Mutating a minibinder against the methyltransferase RsmD

The surface this binder covered on RsmD, a 16S rRNA (guanine(966)-N(2))-methyltransferase from Bacteroidota, was made mostly of loops, with some helix and strand. It mixed amide and aromatic side chains with several glutamates.

Target sequence: MRIISGSLKGKRITAPSNLPVRPTTDFAKEALFNIINNQWYFDEIVVLDLFSGIGSISLEFASRGAKKVTSVDNYFGCVKFLEETSKKLELDNIINTQKNDAIKYVSKKAVKGYDIVFADPPYDLAEEDYKKLLDGVLENGWLEEEGNFILEHPDSIKFEDHPRFVQHKKYGNVHFSFFE

The starting minibinder, 76 residues long: QVPLDISALSPDEQARLMAYFQKFAKRMRYLLANMGNMSEAHFRAFVARVAKRTGIDEETLYQVFLKHREALRAAQ

This is the structural model for those sequences.
């Protein structure tokens, strides 16, 4: 993966080949971060990255100067990789890693809200589990008052009828749906 | 380019609304600039959220923001 902007602009980060990762295209990641940049100053936001994987999104937020990033993934190899990479890049004061099931994590009441919650679940996630994820994030206090939940999903599922839905963006085969 | 007209609010209500806007400065400027493009459901949800947090009567805020939303659409 490549860091697009910020203090680590242009840095390439190679994960071990045995980690189960789906690469988000540089095009989709750049487009997402342009949308975020239009709405927030990065140094003022606290971020929750659900299904963080090897940390492509978490590292990009940190490189752009996010105040804090909490990165949640259930796969130990990915959690360990992101933790070690954050230390090597001197981002461990920003990125906090958590080994947990993301849906279970947000099913509990939050201690604090986040300005941005991002989730990139596996594309084979069942429709019922998308519903649990949305309910958890939106109803259990995980969003700050003007925060956004940003969900990456395939074309096979649509959220335009959800009462908290605000917009949808498509970049090739990558979809982002935004909730408030 | 389209300023928000809050003159229908009392001075105390104006102060509470401006404090809320300052707390979310860039985010709020974005929402105000793009209010014409919100769905009706999104617009109503936004108004309700601001009313709850500022203690301003929701229908009063709805009319203030609706005027702004309509002005944005007319300026396009």
């Amino acid at each position: 993966m490549r860091i697009i902007s910020g203090s680590l602009k242009g840095k390439r980060i190679t994960a071990p080949s045995n980690l189960p990762v789906r690469p988000t295209t540089d095009f989709a990641k750049e487009a997402l971060f342009n949308i975020i940049n239009n709405q927030w100053y990065f140094d003022e936001i606290v971020v929750l990255d659900l299904f963080s994987g090897i940390g492509s999104i978490s590292l990009e937020f940190a490189s752009r100067g996010a105040k804090k990033v909490t990165s949640v993934d259930n796969y130990f190899g990915c959690v360990k990789f992101l933790e070690e990479t954050s230390k090597k890049l001197e981002l461990d004061n920003i990125i906090n890693t958590q080994k947990n099931d993301a849906i279970k994590y947000v099913s509990k009441k939050a201690v604090k809200g986040y300005d941005i919650v991002f989730a990139d679940p596996p594309y084979d996630l069942a429709e019922e589990d998308y519903k649990k994820l949305l309910d958890g994030v939106l109803e259990n206090g995980w969003l700050e008052e003007e925060g956004n939940f940003i969900l990456e999903h395939p074309d096979s599922i649509k959220f335009e009828d959800h009462p908290r839905f605000v917009q949808h963006k498509k970049y090739g085969n990558v979809h982002f749906s935004f909730f408030e | 380019q389209v300023p928000l007209d809050i003159s229908a609010l009392s001075p105390d209500e104006q102060a509470r609304l401006m404090a809320y806007f300052q707390k979310f400065a860039k985010r709020m400027r974005y929402l105000l600039a793009n209010m014409g493009n919100m769905s009706e459901a999104h617009f109503r949800a936004f108004v309700a959220r601001v009313a709850k947090r500022t203690g301003i009567d929701e229908e009063t805020l709805y009319q203030v923001f609706l005027k702004h939303r309509e002005a944005l659409r007319a300026a396009q």

The binder's second helix lay against the target's Asn37 to Tyr41. Its first and third helices reached the target loop carrying Glu145 and Glu146, and the third also met the target's Val166 and Glu180. Every structure and binding outcome here was computed, and none was checked by experiment. Each mutant was made from, and compared with, the best design up to that point, called the parent.

1. What happened to predicted binding with F24I and M28L was that it fell sharply. In the parent, the binder's loop residue Phe24 rested against target Glu145 and Glu146, and its Met28, in the second helix, against Glu146. The mutant could not be placed reliably on the target. The branched replacements may have fitted that loop poorly, but neither was tested alone.

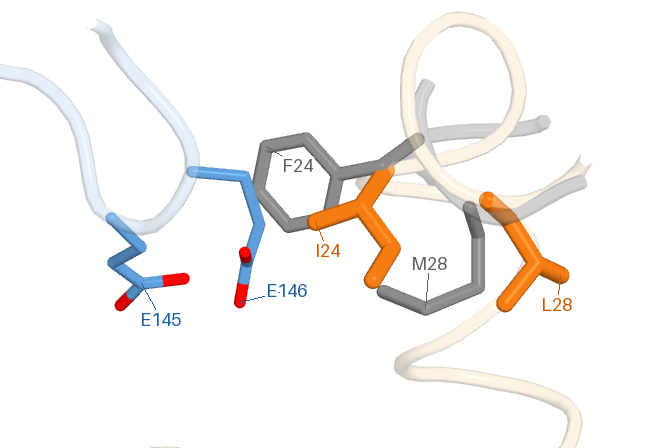
F24I and M28L laid onto the parent's pose, with old side chains in gray, new ones in orange and target Glu145 and Glu146 in blue. Dashes in these pictures mark polar contacts in a single prediction; the description keeps to bonds found in a majority of the models.

2. F46P, R49S and R53N likely made a far looser binder than the parent, according to the prediction. In the binder's third helix, Arg49 had formed salt bridges with target Glu146 and Glu180, and Arg53 with target Glu145, while Phe46 only grazed the surface. No convincing complex emerged. Losing positive charge could explain that, as could a proline disrupting the helix.

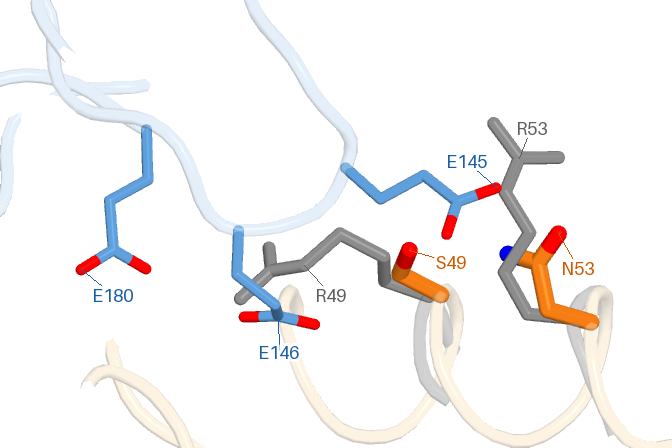
R49S and R53N laid onto the parent's pose, beside target Glu145, Glu146 and Glu180.

3. With Y30R, the binder was predicted to hold the target much less firmly. Its Tyr30, in the second helix, had lain against target Gln39, and with arginine there the binding position became uncertain. This single mutation suggested that a flexible, charged side chain was a poor substitute for the flat ring beside that neutral amide.

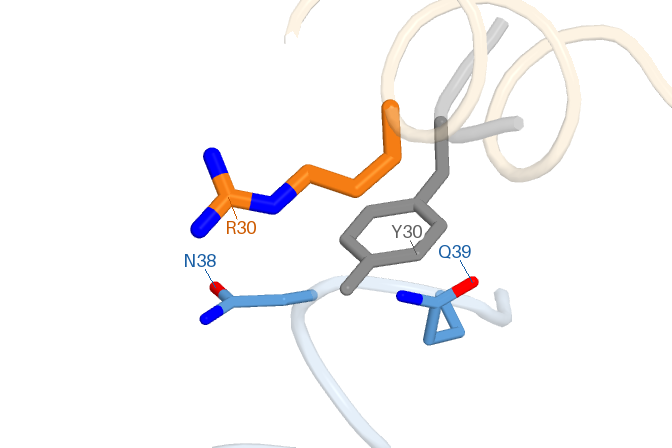
Y30R beside target Asn38 and Gln39.

4. Predicted binding after M18R and L31K improved, tentatively. The binder's Leu31, in the second helix, had scarcely reached target Glu146 and Glu180, whereas lysine formed salt bridges with both. Binder position 18, in the first helix, had no lasting contact before or after, so the lysine was the likelier cause, though it was not isolated. The binder's Lys26 and Arg27 also gained hydrogen bonds, to the target's Trp40 backbone and Asn148 respectively. This mutant became the parent.

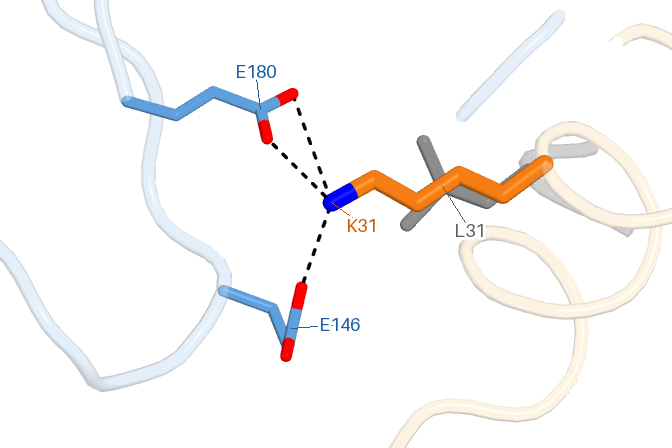
L31K with target Glu146 and Glu180.

5. With F24L, R27K and K31R, the modelled binder appeared to bind less tightly. At binder position 27, in the second helix, lysine kept the contacts with target Gln39, Trp40 and Asn148 but lost the salt bridge to Glu180 and the hydrogen bond to the Glu146 backbone. Arginine's longer reach and forked tip may have been needed to span them all. However, the binder's Leu24 and Lys23 also let go of target Glu145, so the blame was uncertain. Its Arg31 preserved the existing salt bridges.

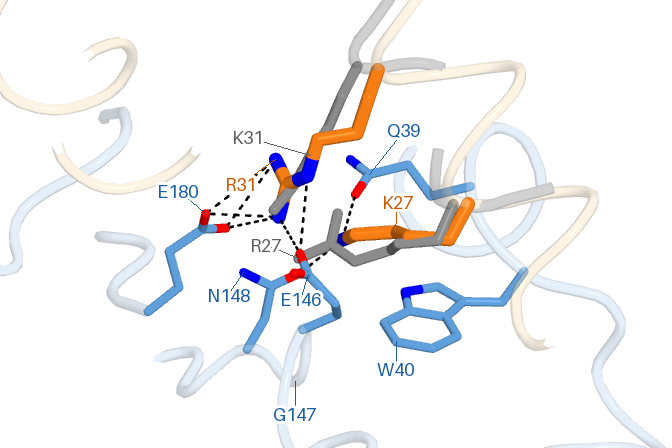
R27K and K31R among target Gln39, Trp40, Glu146, Asn148 and Glu180.

6. What K26A and Y30G did to computed binding was to lower it greatly. From the binder's second helix, Lys26 had stretched along target Gln39, Trp40 and Tyr41 and hydrogen-bonded to the backbone of Asn37 and Trp40. The binder's Tyr30 had covered target Asn38 and Gln39. The mutant found no dependable placement, perhaps because so much packing surface was gone, or because glycine loosened the helix.

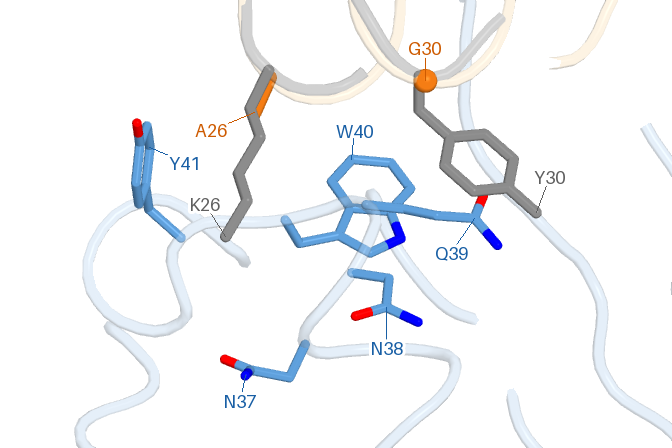
K26A and Y30G laid onto the parent's pose, along target Asn37 to Tyr41.

7. A25P likely made a tighter binder than the parent, in the prediction. The binder's Ala25 had made no steady contact, and proline only brushed target Glu44. Binder Arg27 gained packing against target Glu146, while binder Lys26 lost its hydrogen bond to the target's Trp40 backbone. These small shifts did not clearly explain the gain. Proline often suits the start of a helix and may have steadied the second one here. It was carried forward.

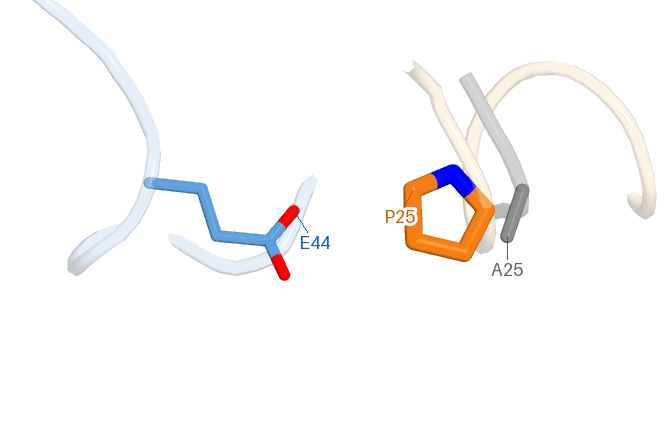
A25P near target Glu44.

8. With R53Q, the binder was expected to hold the target about as firmly as before. Glutamine at this third-helix position still leaned on target Glu145 but gave up the salt bridge, which therefore seemed dispensable. The parent stayed unchanged.

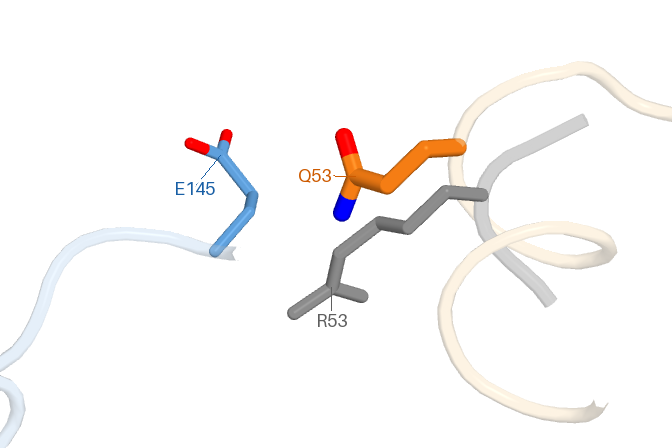
R53Q beside target Glu145.

9. Modelled binding after F24Y, A45R and R53Q tentatively improved. The binder's Tyr24 kept the ring against target Glu145 and Glu146 and added a hydrogen bond to Glu145. In the binder's third helix, where Ala45 had made no stable contact, arginine hydrogen-bonded to the backbone of target Pro163 and Phe165 and lay against Arg164 despite their like charges. Binder Gln53 again rested on target Glu145. Since R53Q alone had been neutral, the gain probably came from one or both of the others. All three entered the new parent.

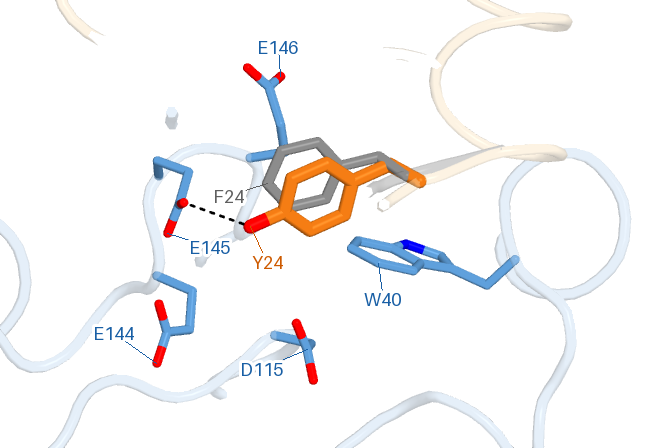
F24Y with target Trp40, Asp115, Glu144, Glu145 and Glu146.

10. With R27E and R45K, the binder appeared in the prediction to bind far less tightly. Its Arg27 had linked target Gln39 and Trp40 with Glu146 and Glu180, and the mutant had no trustworthy bound arrangement. A glutamate there was plausibly repelled by those acids. Lysine may also have failed to reproduce the hydrogen bonds from binder Arg45 to the target backbone.

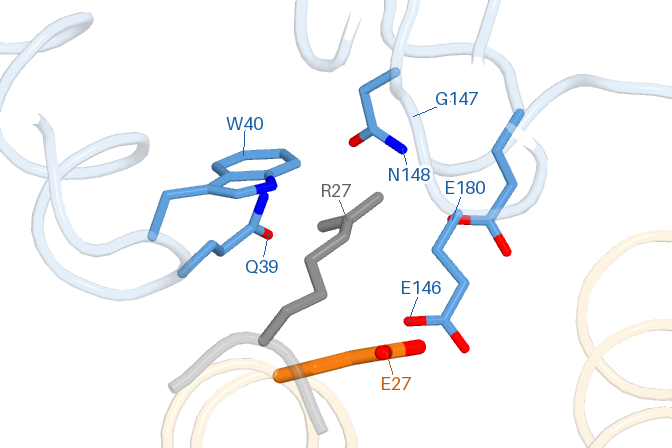
R27E among target Gln39, Trp40, Glu146 and Glu180.

11. What happened with R27S was that predicted binding went down. Serine kept the backbone-to-backbone hydrogen bond with target Gln39, but the other contacts of binder Arg27 disappeared, including the packing on target Trp40 and Glu146 and the salt bridge with Glu180. As a lone mutation, it pointed directly to the value of the arginine side chain.

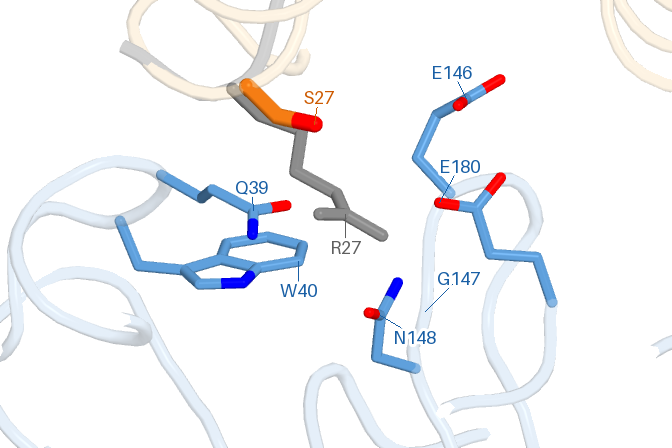
R27S with target Gln39, Trp40, Glu146 and Glu180.

12. R27Y and R49D likely left the binder much looser than the parent, as modelled. Both arginines had paired with target Glu180, and binder Arg49 with target Glu146 as well. No clear binding position remained. Removing both positive charges while adding a negative one probably made a poor match for this acidic patch.

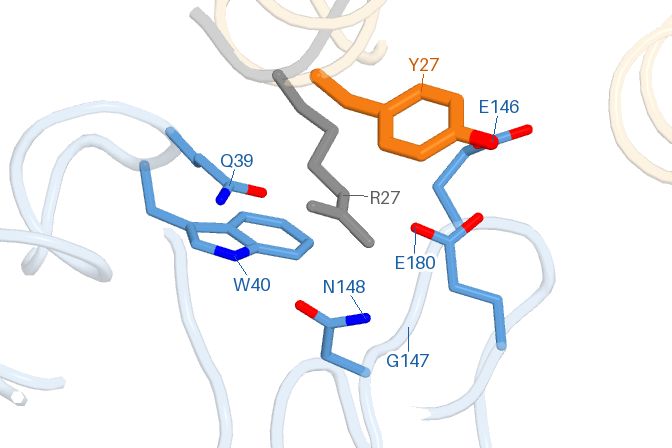
R27Y laid onto the parent's pose, near target Gln39, Trp40, Glu146 and Glu180.

13. With R27E, R45Y and F46N, the binder was computed to hold the target far less firmly. Its Glu27 lost the salt bridge to target Glu180 and sat near the like-charged Asp115. Binder Tyr45 traded the hydrogen bonds to target Pro163 and Phe165 for one to Arg164, and binder Asn46 bonded to target Glu180. The new hydrogen bonds apparently could not offset the losses, among which the charge reversal was a plausible culprit.

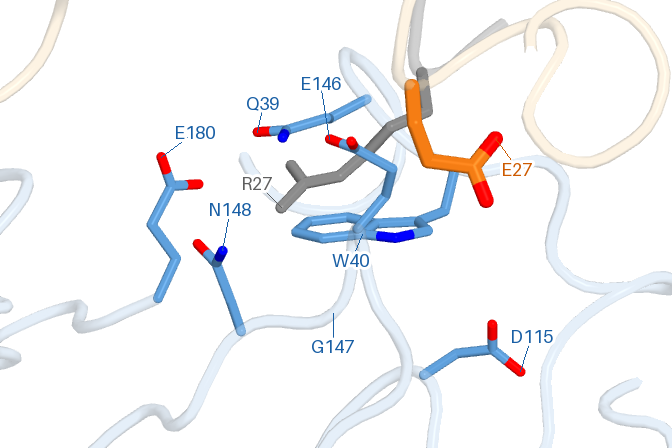
R27E with target Gln39, Trp40, Asp115, Glu146 and Glu180.

14. Predicted binding after Y24R, K26M and Q53A was, tentatively, about unchanged. The binder's Arg24 left target Glu145 and Glu146 for Trp40, Glu44 and a salt bridge with Asp115. Binder Met26 lost the hydrogen bond to target Asn37 but still lay along Asn38 to Tyr41, suggesting that length mattered more than charge there. Binder Ala53 hardly reached target Glu145. Gains and losses may have cancelled, and the parent was retained.

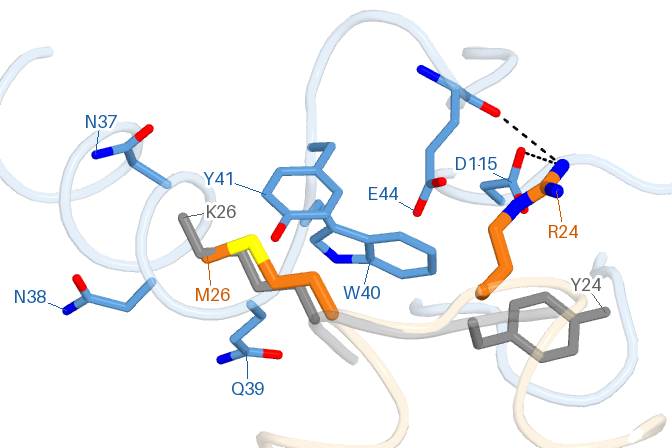
K26M and Y24R beside target Asn37 to Tyr41, Glu44 and Asp115.

15. With Y30F and H42Q, the modelled binder appeared to bind much less tightly. Its His42, in the third helix, had touched target Val166 and hydrogen-bonded to Glu180. In the mutant the whole binder shifted, leaving its Gln42 skimming target Asn38 and its Phe30 against target Asn38 to Tyr41. Binder Tyr20 and Tyr24 lost their hydrogen bonds to target Glu146 and Glu145. Either the histidine or the missing tyrosine hydroxyl may have helped set the original position.

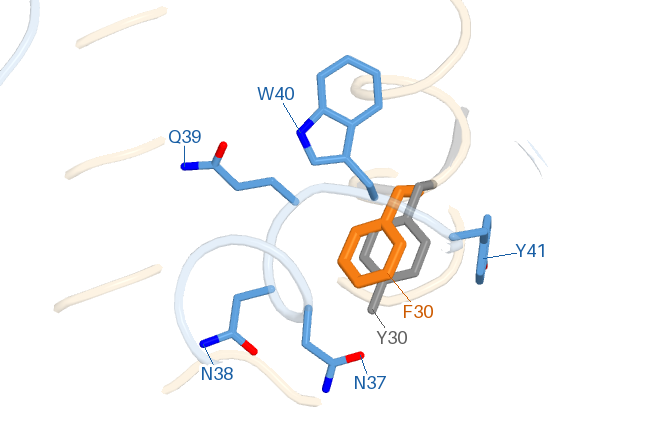
Y30F beside target Asn37 to Tyr41, with the parent laid onto the new pose.

The best design overall was mutant 9, carrying M18R, F24Y, A25P, L31K, A45R and R53Q. It was predicted to bind far better than the starting design, with a confidently modelled interface.

Its sequence: QVPLDISALSPDEQARLRAYFQKYPKRMRYKLANMGNMSEAHFRRFVARVAKQTGIDEETLYQVFLKHREALRAAQ

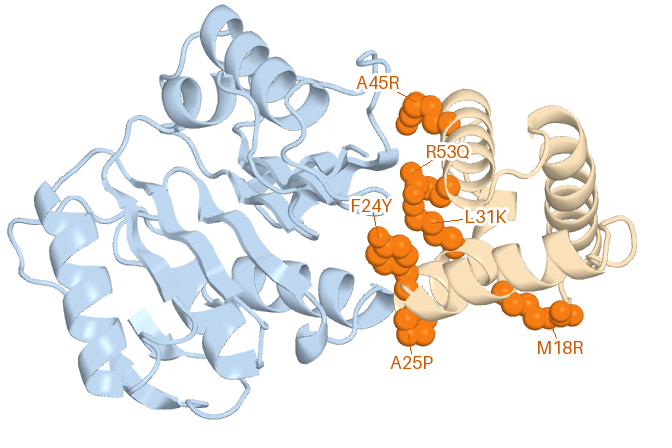
The final complex, with the target in pale blue, the binder in pale orange and side chains that differ from the start as orange spheres.

For this target, the predictions favored long, positive side chains facing its Glu146 and Glu180. Binder Arg27 had the clearest support, tying those acids to target Gln39 and Trp40. The binder's Lys31 and Arg49 joined it there, and its Arg45 reached the target backbone around Arg164, though these were only tested alongside other mutations. Along target Asn37 to Tyr41, the favored binder had tyrosine at 30, a long side chain at 26 and proline opening the helix at 25. Its Tyr20, Tyr24 and His42 offered both packing and hydrogen bonds to the target's glutamates, although position 24 accepted arginine in one combination and position 53 needed no charge.

The predictions argued against acidic residues at binder positions 27 and 49, shortening Arg27, and replacing Tyr30. With less certainty, they also disfavored losing His42 or putting proline inside the third helix. Added positive charge seemed to help where an acid or a backbone oxygen was placed to receive it.